The binder covered a largely hydrophobic patch on a CRISPR-associated ring nuclease from Halococcus sp. PRR34, where helices display phenylalanine, leucine and alanine side chains beside a rim of more polar loops. It was a 64-residue minibinder with three helices and a long, aspartate-rich loop between the second and third.

Target sequence: MVTGWVTNGTTTLEAIVNPINAACHKGFVPDRLYIIENPKVTDEVARAVDLATEIVDAYEGDELDIRITSIDSELDFDRLYAHTREAIEEVHEDDGEVAVDFTPGRKFMSALAFATGMRYDADHVYYFYLEDTPRGRLYPSIPRTKSRLYDFTEVL

Starting binder: MTIEEIAKKLLELLSKTFSERTAEIVVEIFLSPDDDDDDDDDDDDEDDIQAIGEYFLKWLESLQ

In silico complex, binder last:
């Protein structure tokens, strides 16, 4: 069964990878990563996909299939909407389960990812909440009492 | 438009395309103060909530 992960590119590397790591720890290990980027975040996305690949490998997943969508403007709502919708549809066409992660990105990106994930029946809609932790910390170094991975498909 | 007017229109338009519950949460996201409970992302001083919110409303209208 294919497992998909849909996320947004951002300048904050840990916002991309920590939710993936938390989900792996709870038993959802992605086979496919869909990530959207704009020119401001290309370097960070490159580093994030390398690290996400290492995380999935550490949880004994299959080799992570990286699907990058590049857009010219972070305010291209049509492309942001299509990115999440099409990833959900593609994974479901392959009889898979898909998680939409709305942790990374500006408020509009997060809001749109959340709304699209809920509307198109993503199997999980995740938000990684982090309490009183310095910036730049990766998941293995964060105390378990200081983080939570919320799944909005379970609480709504 | 004021922030309040944007929020009210967001709720109205989002409820037509998405569920009312989803619309409420999206409005909460737009109105929330930036805090330190998640990893910092691109919420910087370039983020004009009023102007970007009006642009997002325009996009939502195009979906109707």

Every structure and effect on binding here came from a prediction model, so treat them as informed guesses rather than measurements. All substitutions were in the binder, and each variant was built on and compared with the current lead.

## Variant 1

p.Phe30Ala changed a helix 2 residue resting on target Phe108 and Ala111, and p.Asp40Pro a loop residue that grazed target Thr12. The pair came out ahead in the prediction and became the current lead. Ala30 still met Phe108, Pro40 settled against Thr12, and binder Ile29 gained target Phe102 and Phe114. Removing the ring may have let helix 2 sit closer, while proline may have stiffened the loop.

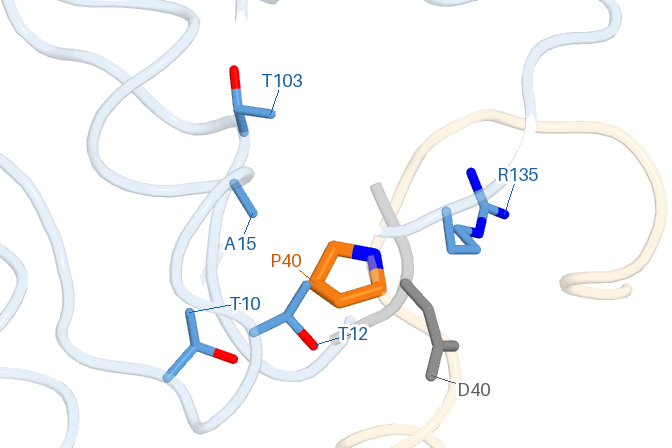
p.Asp40Pro near target Thr12 and Ala15, with the old side chain gray, the new one orange and target residues blue. In every panel, a dashed line is a polar contact in that particular model; the description keeps to bonds found in a majority of the models.

## Variant 2

p.Asp39Thr altered a loop residue brushing target Thr103, and p.Ile49Glu a helix 3 residue at the edge of target Lys107 and Phe108. Predicted binding was far weaker, with no reliable pose. A charge beside Phe108 may have been costly.

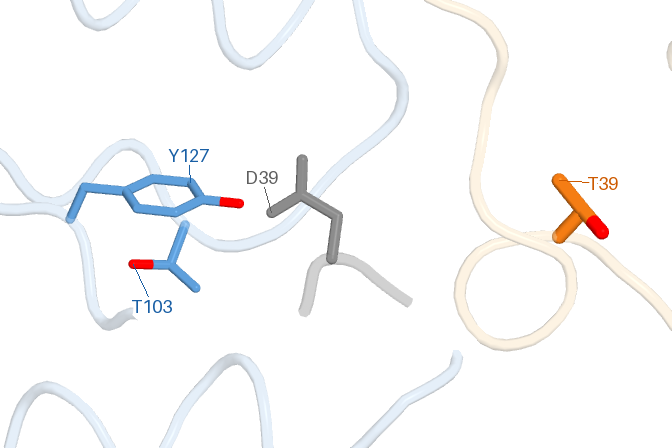
p.Asp39Thr overlaid on the earlier pose, near target Thr103 and Tyr127.

## Variant 3

Asp39, still only brushing target Thr103, underwent p.Asp39Gln, while p.Tyr55Glu replaced a helix 3 ring lying on target Leu75 and Phe77. The predicted effect was positive, and both were kept. Gln39 reached target Glu14, Ala15, Thr103, Phe128 and Leu130 and hydrogen-bonded to Asn18, whereas Glu55 only skimmed Phe77. The longer, neutral amide plausibly anchored the loop enough to outweigh the lost ring.

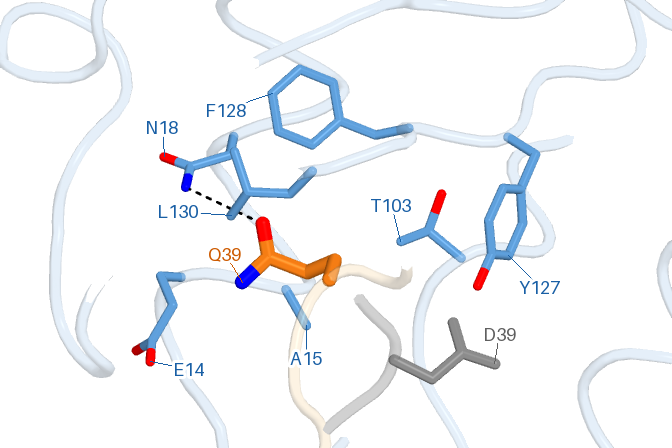
p.Asp39Gln among target Glu14, Ala15, Asn18, Thr103, Phe128 and Leu130.

## Variant 4

p.Ile29Glu replaced a side chain nestled against target Phe102, Ala111 and Phe114, and p.Asp43Ser one hydrogen-bonded to target Thr10 and Thr11. This was predicted to be severely damaging, and the model could not place the binder with confidence. Burying a carboxylate among phenylalanines is the likeliest problem.

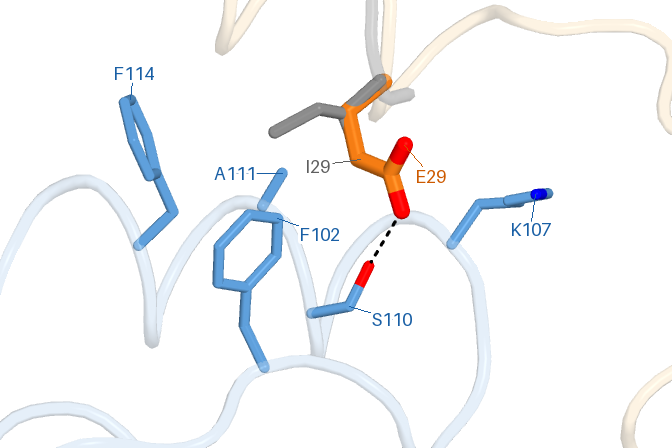
p.Ile29Glu beside target Phe102, Ala111 and Phe114.

## Variant 5

This combined p.Leu10Val, p.Asp37Tyr and p.Asp44Glu. Leu10 in helix 1 had touched target Phe108, Asp37 had met target Tyr129 and paired backbones with Leu130, and Asp44 had hydrogen-bonded to the target Lys107 backbone. The variant came out far behind in the prediction. Val10 and Glu44 had no steady partners, Tyr37 lay on target Ala15, and binder Gln39 lost its bond to target Asn18, suggesting a dislodged loop.

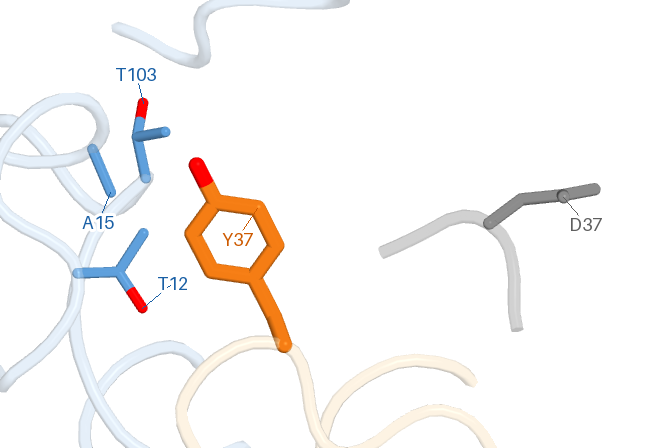
p.Asp37Tyr near target Thr12, Ala15 and Thr103, with the old binder overlaid on the new pose.

## Variant 6

p.Asp37Glu lengthened the residue beside target Tyr129 and Leu130, and p.Phe56Tyr added a hydroxyl to a helix 3 ring set against target Phe77, Phe108 and Leu112. The predicted effect was strongly negative, leaving no trustworthy pose. That greasy site may have offered the hydroxyl no partner.

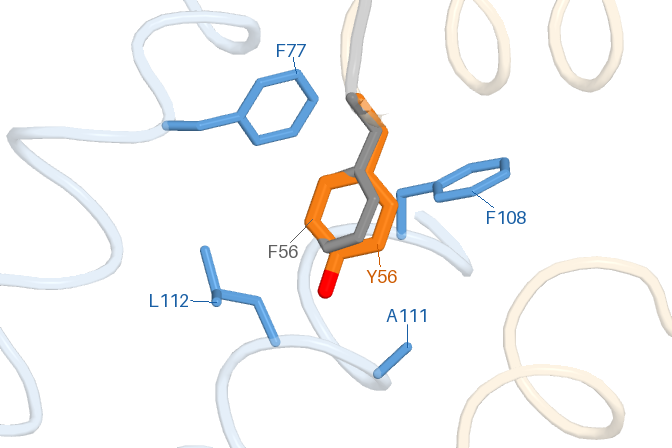
p.Phe56Tyr beside target Phe77, Phe108 and Leu112.

## Variant 7

p.Phe18Lys and p.Phe56Lys replaced rings that touched, respectively, target Tyr81, Ala115 and Arg119, and target Phe77, Phe108 and Leu112. Predicted binding was much weaker, and no convincing complex emerged. Both traded hydrophobic packing for a charge, which at position 18 would probably also repel target Arg119.

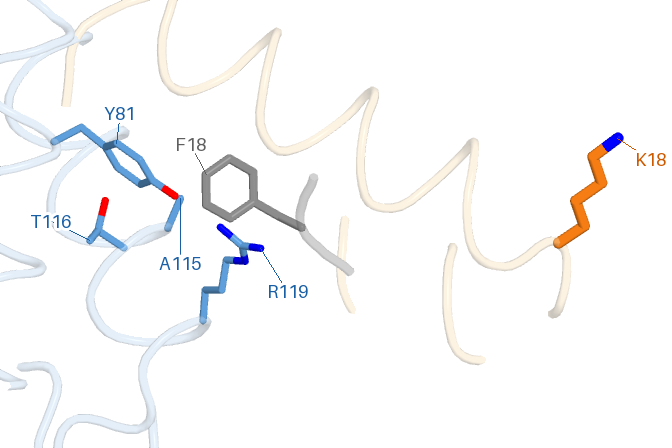
p.Phe18Lys overlaid on the earlier pose, near target Tyr81, Ala115 and Arg119.

## Variant 8

p.Asp44Glu extended the residue bonded to the target Lys107 backbone, and p.Ile49Tyr enlarged one grazing target Phe108. The prediction put this far behind. Glu44 touched Lys107 without the hydrogen bond, Tyr49 made only glancing contact, and binder Leu10 and Leu31 left Phe108. An extra methylene may have spoiled the bond's geometry, or the tyrosine may have crowded its neighbors.

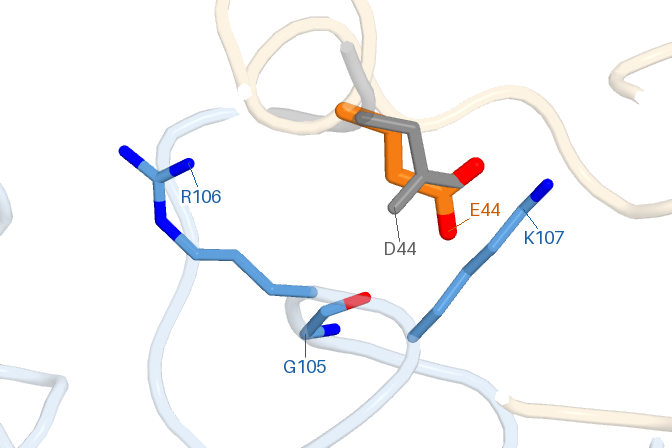
p.Asp44Glu beside target Gly105, Arg106 and Lys107.

## Variant 9

The substitutions were p.Asp41Glu, p.Asp44Trp and p.Gly53Lys. Asp41 had hydrogen-bonded to target Thr10 and the Gly105 backbone, Asp44 had held target Lys107, and Gly53 had skirted target Phe108. Together they were predicted to be highly damaging. The binder shifted, with Trp44 against target Glu74, Leu75, Arg106 and Phe108, while Glu41 and Lys53 found no lasting contact. The new packing apparently could not repay the lost polar anchors.

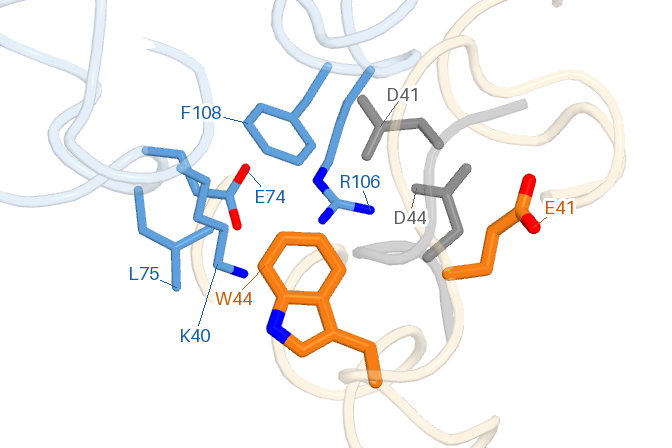
p.Asp44Trp and p.Asp41Glu near target Glu74, Leu75, Arg106 and Phe108, with the old binder overlaid on the new pose.

## Variant 10

p.Gln39Asn shortened the amide bonded to target Asn18, and p.Asp44Trp replaced the aspartate at target Lys107. Predicted binding was weaker. The pose moved, Trp44 lay on target Leu75, Arg106 and Phe108, and Asn39 was left with faint contacts elsewhere. Lost reach and added bulk could each have displaced the loop.

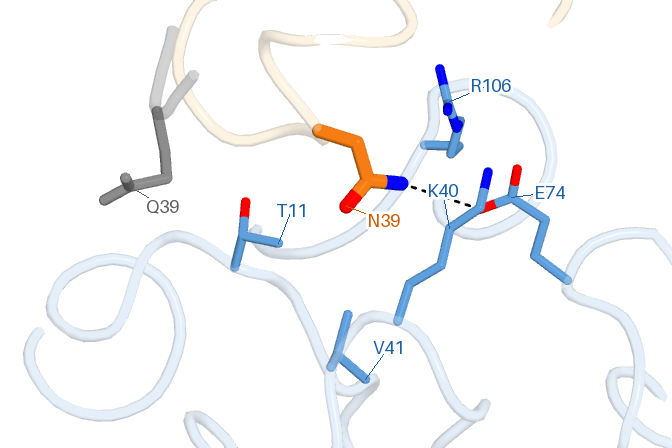
p.Gln39Asn near target Thr11, Lys40 and Arg106, with the old binder overlaid on the new pose.

## Variant 11

p.Asp44Glu, at the target Lys107 contact, was paired with p.Glu55Lys, at the fringe of target Phe77. The predicted effect was negative. In a shifted pose, Glu44 formed a salt bridge with target Lys40 and Lys55 leaned on Phe77, but binder Val26 and Ala30 lost target Ala111 and Phe108, respectively. The bridge seemingly did not make up for unseating helix 2.

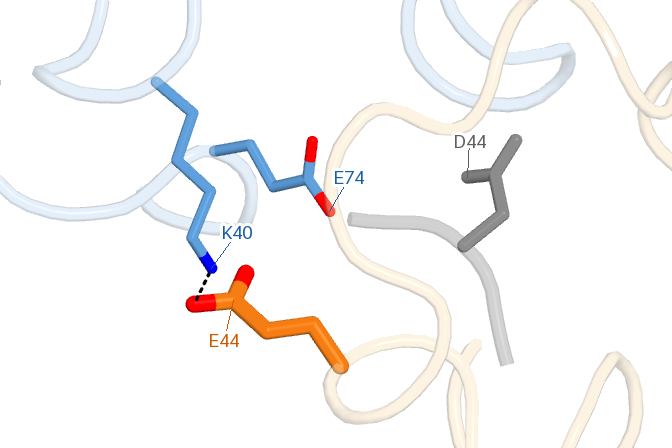
p.Asp44Glu near target Lys40 and Glu74, with the old binder overlaid on the new pose.

## Variant 12

This brought p.Val26Ile, p.Asp37Phe and p.Ile49Leu. Val26 had rested on target Ala111 and Phe114, Asp37 on target Tyr129 and Leu130, and Ile49 lightly on target Phe108. The set was predicted to be advantageous and became the current lead. Ile26 met target Phe114 and Ala115, while Leu49 stayed peripheral. Phe37 joined target Phe102 and Tyr127, hydrogen-bonding to the latter through its backbone. Covering those rings plausibly helped, although tyrosine here had not reached them in variant 5, which carried different companion substitutions.

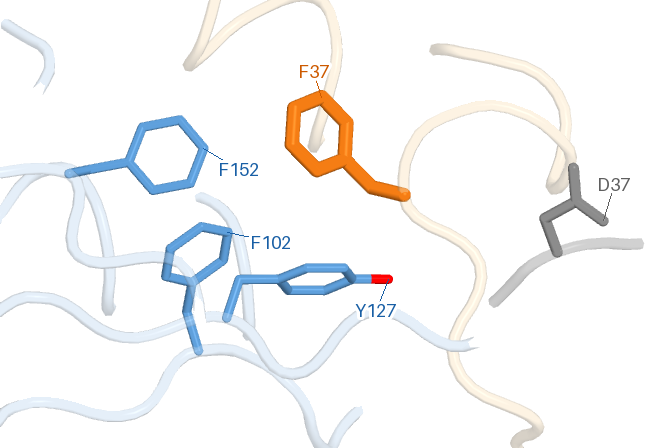
p.Asp37Phe beside target Phe102, Tyr127 and Phe152, with the old binder overlaid on the new pose.

## Variant 13

p.Arg21Met, p.Asp43Asn and p.Phe56His came together. Arg21 had grazed target Leu156, Asp43 had bonded to target Thr11 near the like-charged Glu74, and Phe56 had contacted target Phe77 and Phe108. Predicted binding was far weaker, without a dependable pose. Any relief of charge repulsion was perhaps swamped by placing polar histidine in a hydrophobic site.

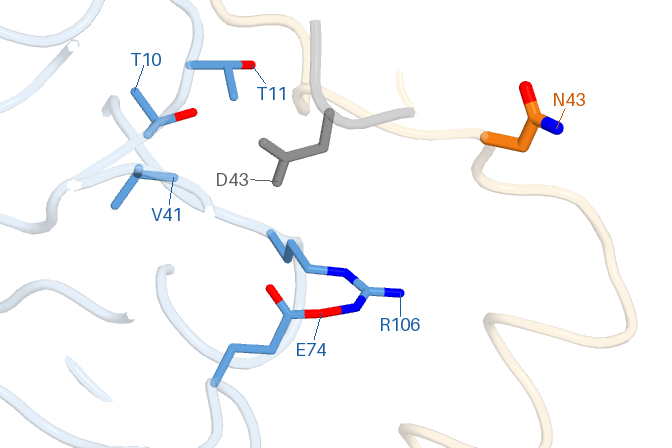
p.Asp43Asn overlaid on the earlier pose, near target Thr10, Thr11 and Glu74.

## Variant 14

p.Glu28Asp in helix 2 and p.Asp38Pro in the loop changed residues with no steady target contact. The pair came out ahead in the prediction and was carried forward. Asp28 stayed uninvolved, but the Pro38 backbone hydrogen-bonded to target Tyr127. Binder Pro40 gained target Thr12 and Ala15, and binder Phe18 gained target Met118, although binder Asp42 and Asp43 lost hydrogen bonds. Proline may have favored a loop shape that fit better.

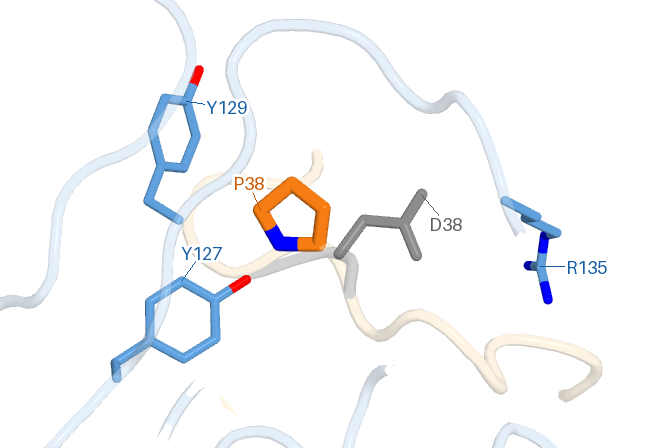
p.Asp38Pro near target Tyr127, Tyr129 and Arg135.

## Variant 15

p.Ile29Val trimmed a residue touching target Phe102, Ser110, Ala111 and Phe114, and p.Phe37Met replaced the ring against target Phe102, Tyr127 and Phe152. The predicted effect was negative. Val29 lost both of its phenylalanines and Met37 lost Phe152, suggesting that these side chains underfilled the site.

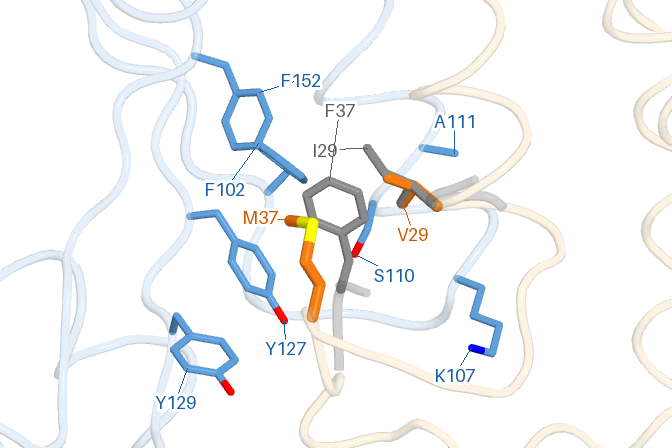
p.Ile29Val and p.Phe37Met near target Phe102, Ser110, Ala111, Tyr127 and Phe152.

## Variant 16

Here p.Phe37Leu joined p.Asp43Glu and p.Asp44Ser. Phe37 had sat among target Phe102, Tyr127 and Phe152, Asp43 had no stable partner, and Asp44 by now formed a salt bridge with target Arg106. The variant fell behind in the prediction. Leu37 retained only Tyr127, Glu43 remained free, and Ser44 offered Arg106 just a hydrogen bond. Reduced packing and lost charge pairing may both have mattered.

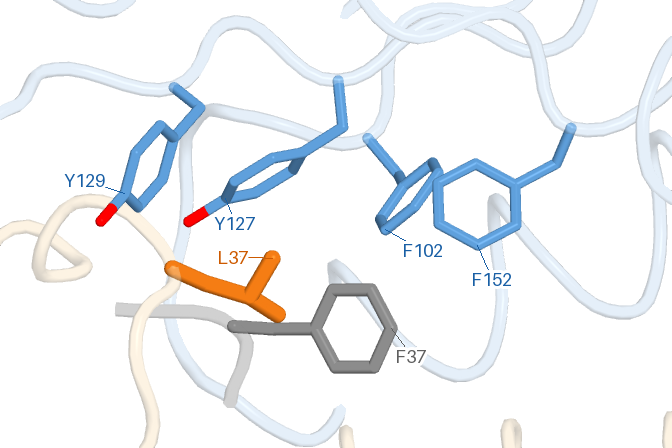
p.Phe37Leu near target Phe102, Tyr127 and Phe152.

## Variant 17

This combined p.Phe18Tyr, p.Glu20Lys and p.Ser32Asn. Phe18 had touched target Ala115, Met118 and Arg119, Glu20 nothing consistently, and Ser32 the edge of target Lys107. Predicted binding was weaker. Tyr18 bonded to the Ala115 backbone but lost Met118, Lys20 stayed free, and the Asn32 backbone bonded to Lys107. Meanwhile binder Asp42 lost its salt bridge to Lys107, so the new bonds may not have covered the losses.

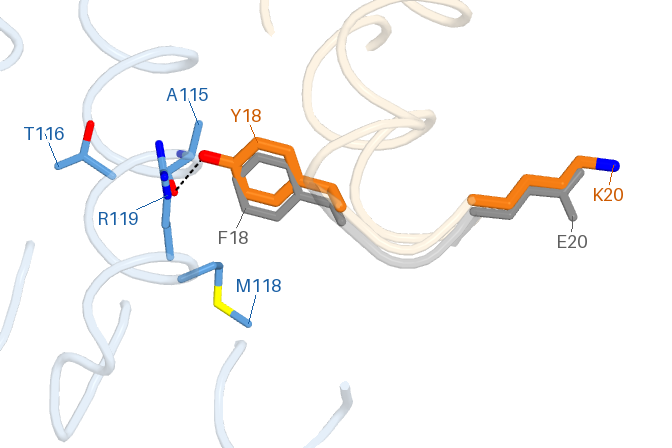
p.Phe18Tyr and p.Glu20Lys, with target Ala115, Met118 and Arg119.

## Variant 18

p.Ala30Glu put a charge where alanine met target Phe108, and p.Phe37Arg put one where the ring met target Phe102, Tyr127 and Phe152. They were predicted to be very damaging. Glu30 still touched Phe108, but Arg37 had no steady contact and binder Leu31 lost Phe108. Both sites probably prefer nonpolar neighbors.

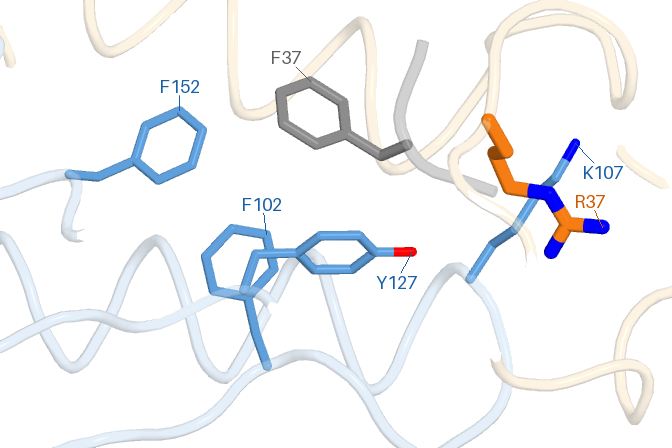
p.Phe37Arg near target Phe102, Lys107, Tyr127 and Phe152.

## Variant 19

p.Phe18Leu replaced the ring on target Ala115, Met118 and Arg119, and p.Phe56Tyr the ring on target Phe77, Phe108 and Leu112. The pair came out far behind in the prediction. Leu18 kept only Arg119, and Tyr56 lost Leu112. Leucine was probably too small for its site and tyrosine too polar for its own.

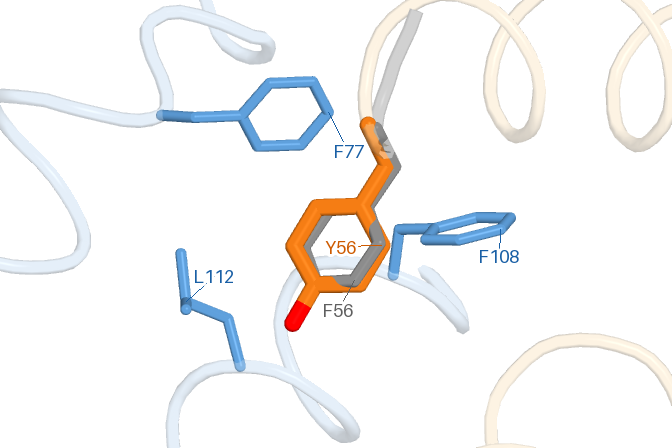
p.Phe56Tyr beside target Phe77, Phe108 and Leu112.

## What this target wants

The best design was variant 14, which included the substitutions from variants 1, 3 and 12. It came out far ahead of the start in the prediction, with a confidently modelled interface.

Final binder: MTIEEIAKKLLELLSKTFSERTAEIIVDIALSPDDDFPQPDDDDDEDDLQAIGEEFLKWLESLQ

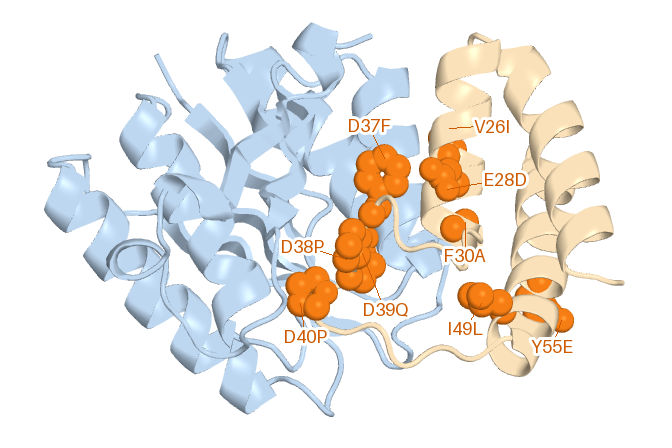
The final complex, with the target pale blue, the binder pale orange and side chains that differ from the start as orange spheres.

No substitution was tested alone, so these preferences are inferences. The predictions favored hydrophobic cover for the target's helices: binder Phe18 on target Ala115, Met118 and Arg119, binder Ile26 and Ile29 around target Phe114, and binder Phe56 on target Phe77, Phe108 and Leu112. Binder Ala30 and Leu49 sufficed beside target Phe108. Binder Ile25, Ile52 and Trp59 also carried the interface, the last hydrogen-bonding to target Asp78, but were never varied.

In the binder's loop, the predictions favored Phe37 against target Phe102, Tyr127 and Phe152, and prolines at 38 and 40 flanking Gln39, which ended up bonded to target Ser110. They also favored keeping short acidic side chains at the polar rim: binder Asp41 at target Thr10 and Gly105, binder Asp42 (never varied) at target Lys107, and binder Asp44 at target Arg106.

The predictions argued against charges at binder positions 18, 29, 30, 37, 49 and 56, smaller side chains at 18, 29 and 37, and even an added hydroxyl on those positions' phenylalanines at 18 or 56. Every variant that replaced binder Phe56 fell far behind, and every one that replaced binder Asp44 also lost ground, even when it made attractive new contacts.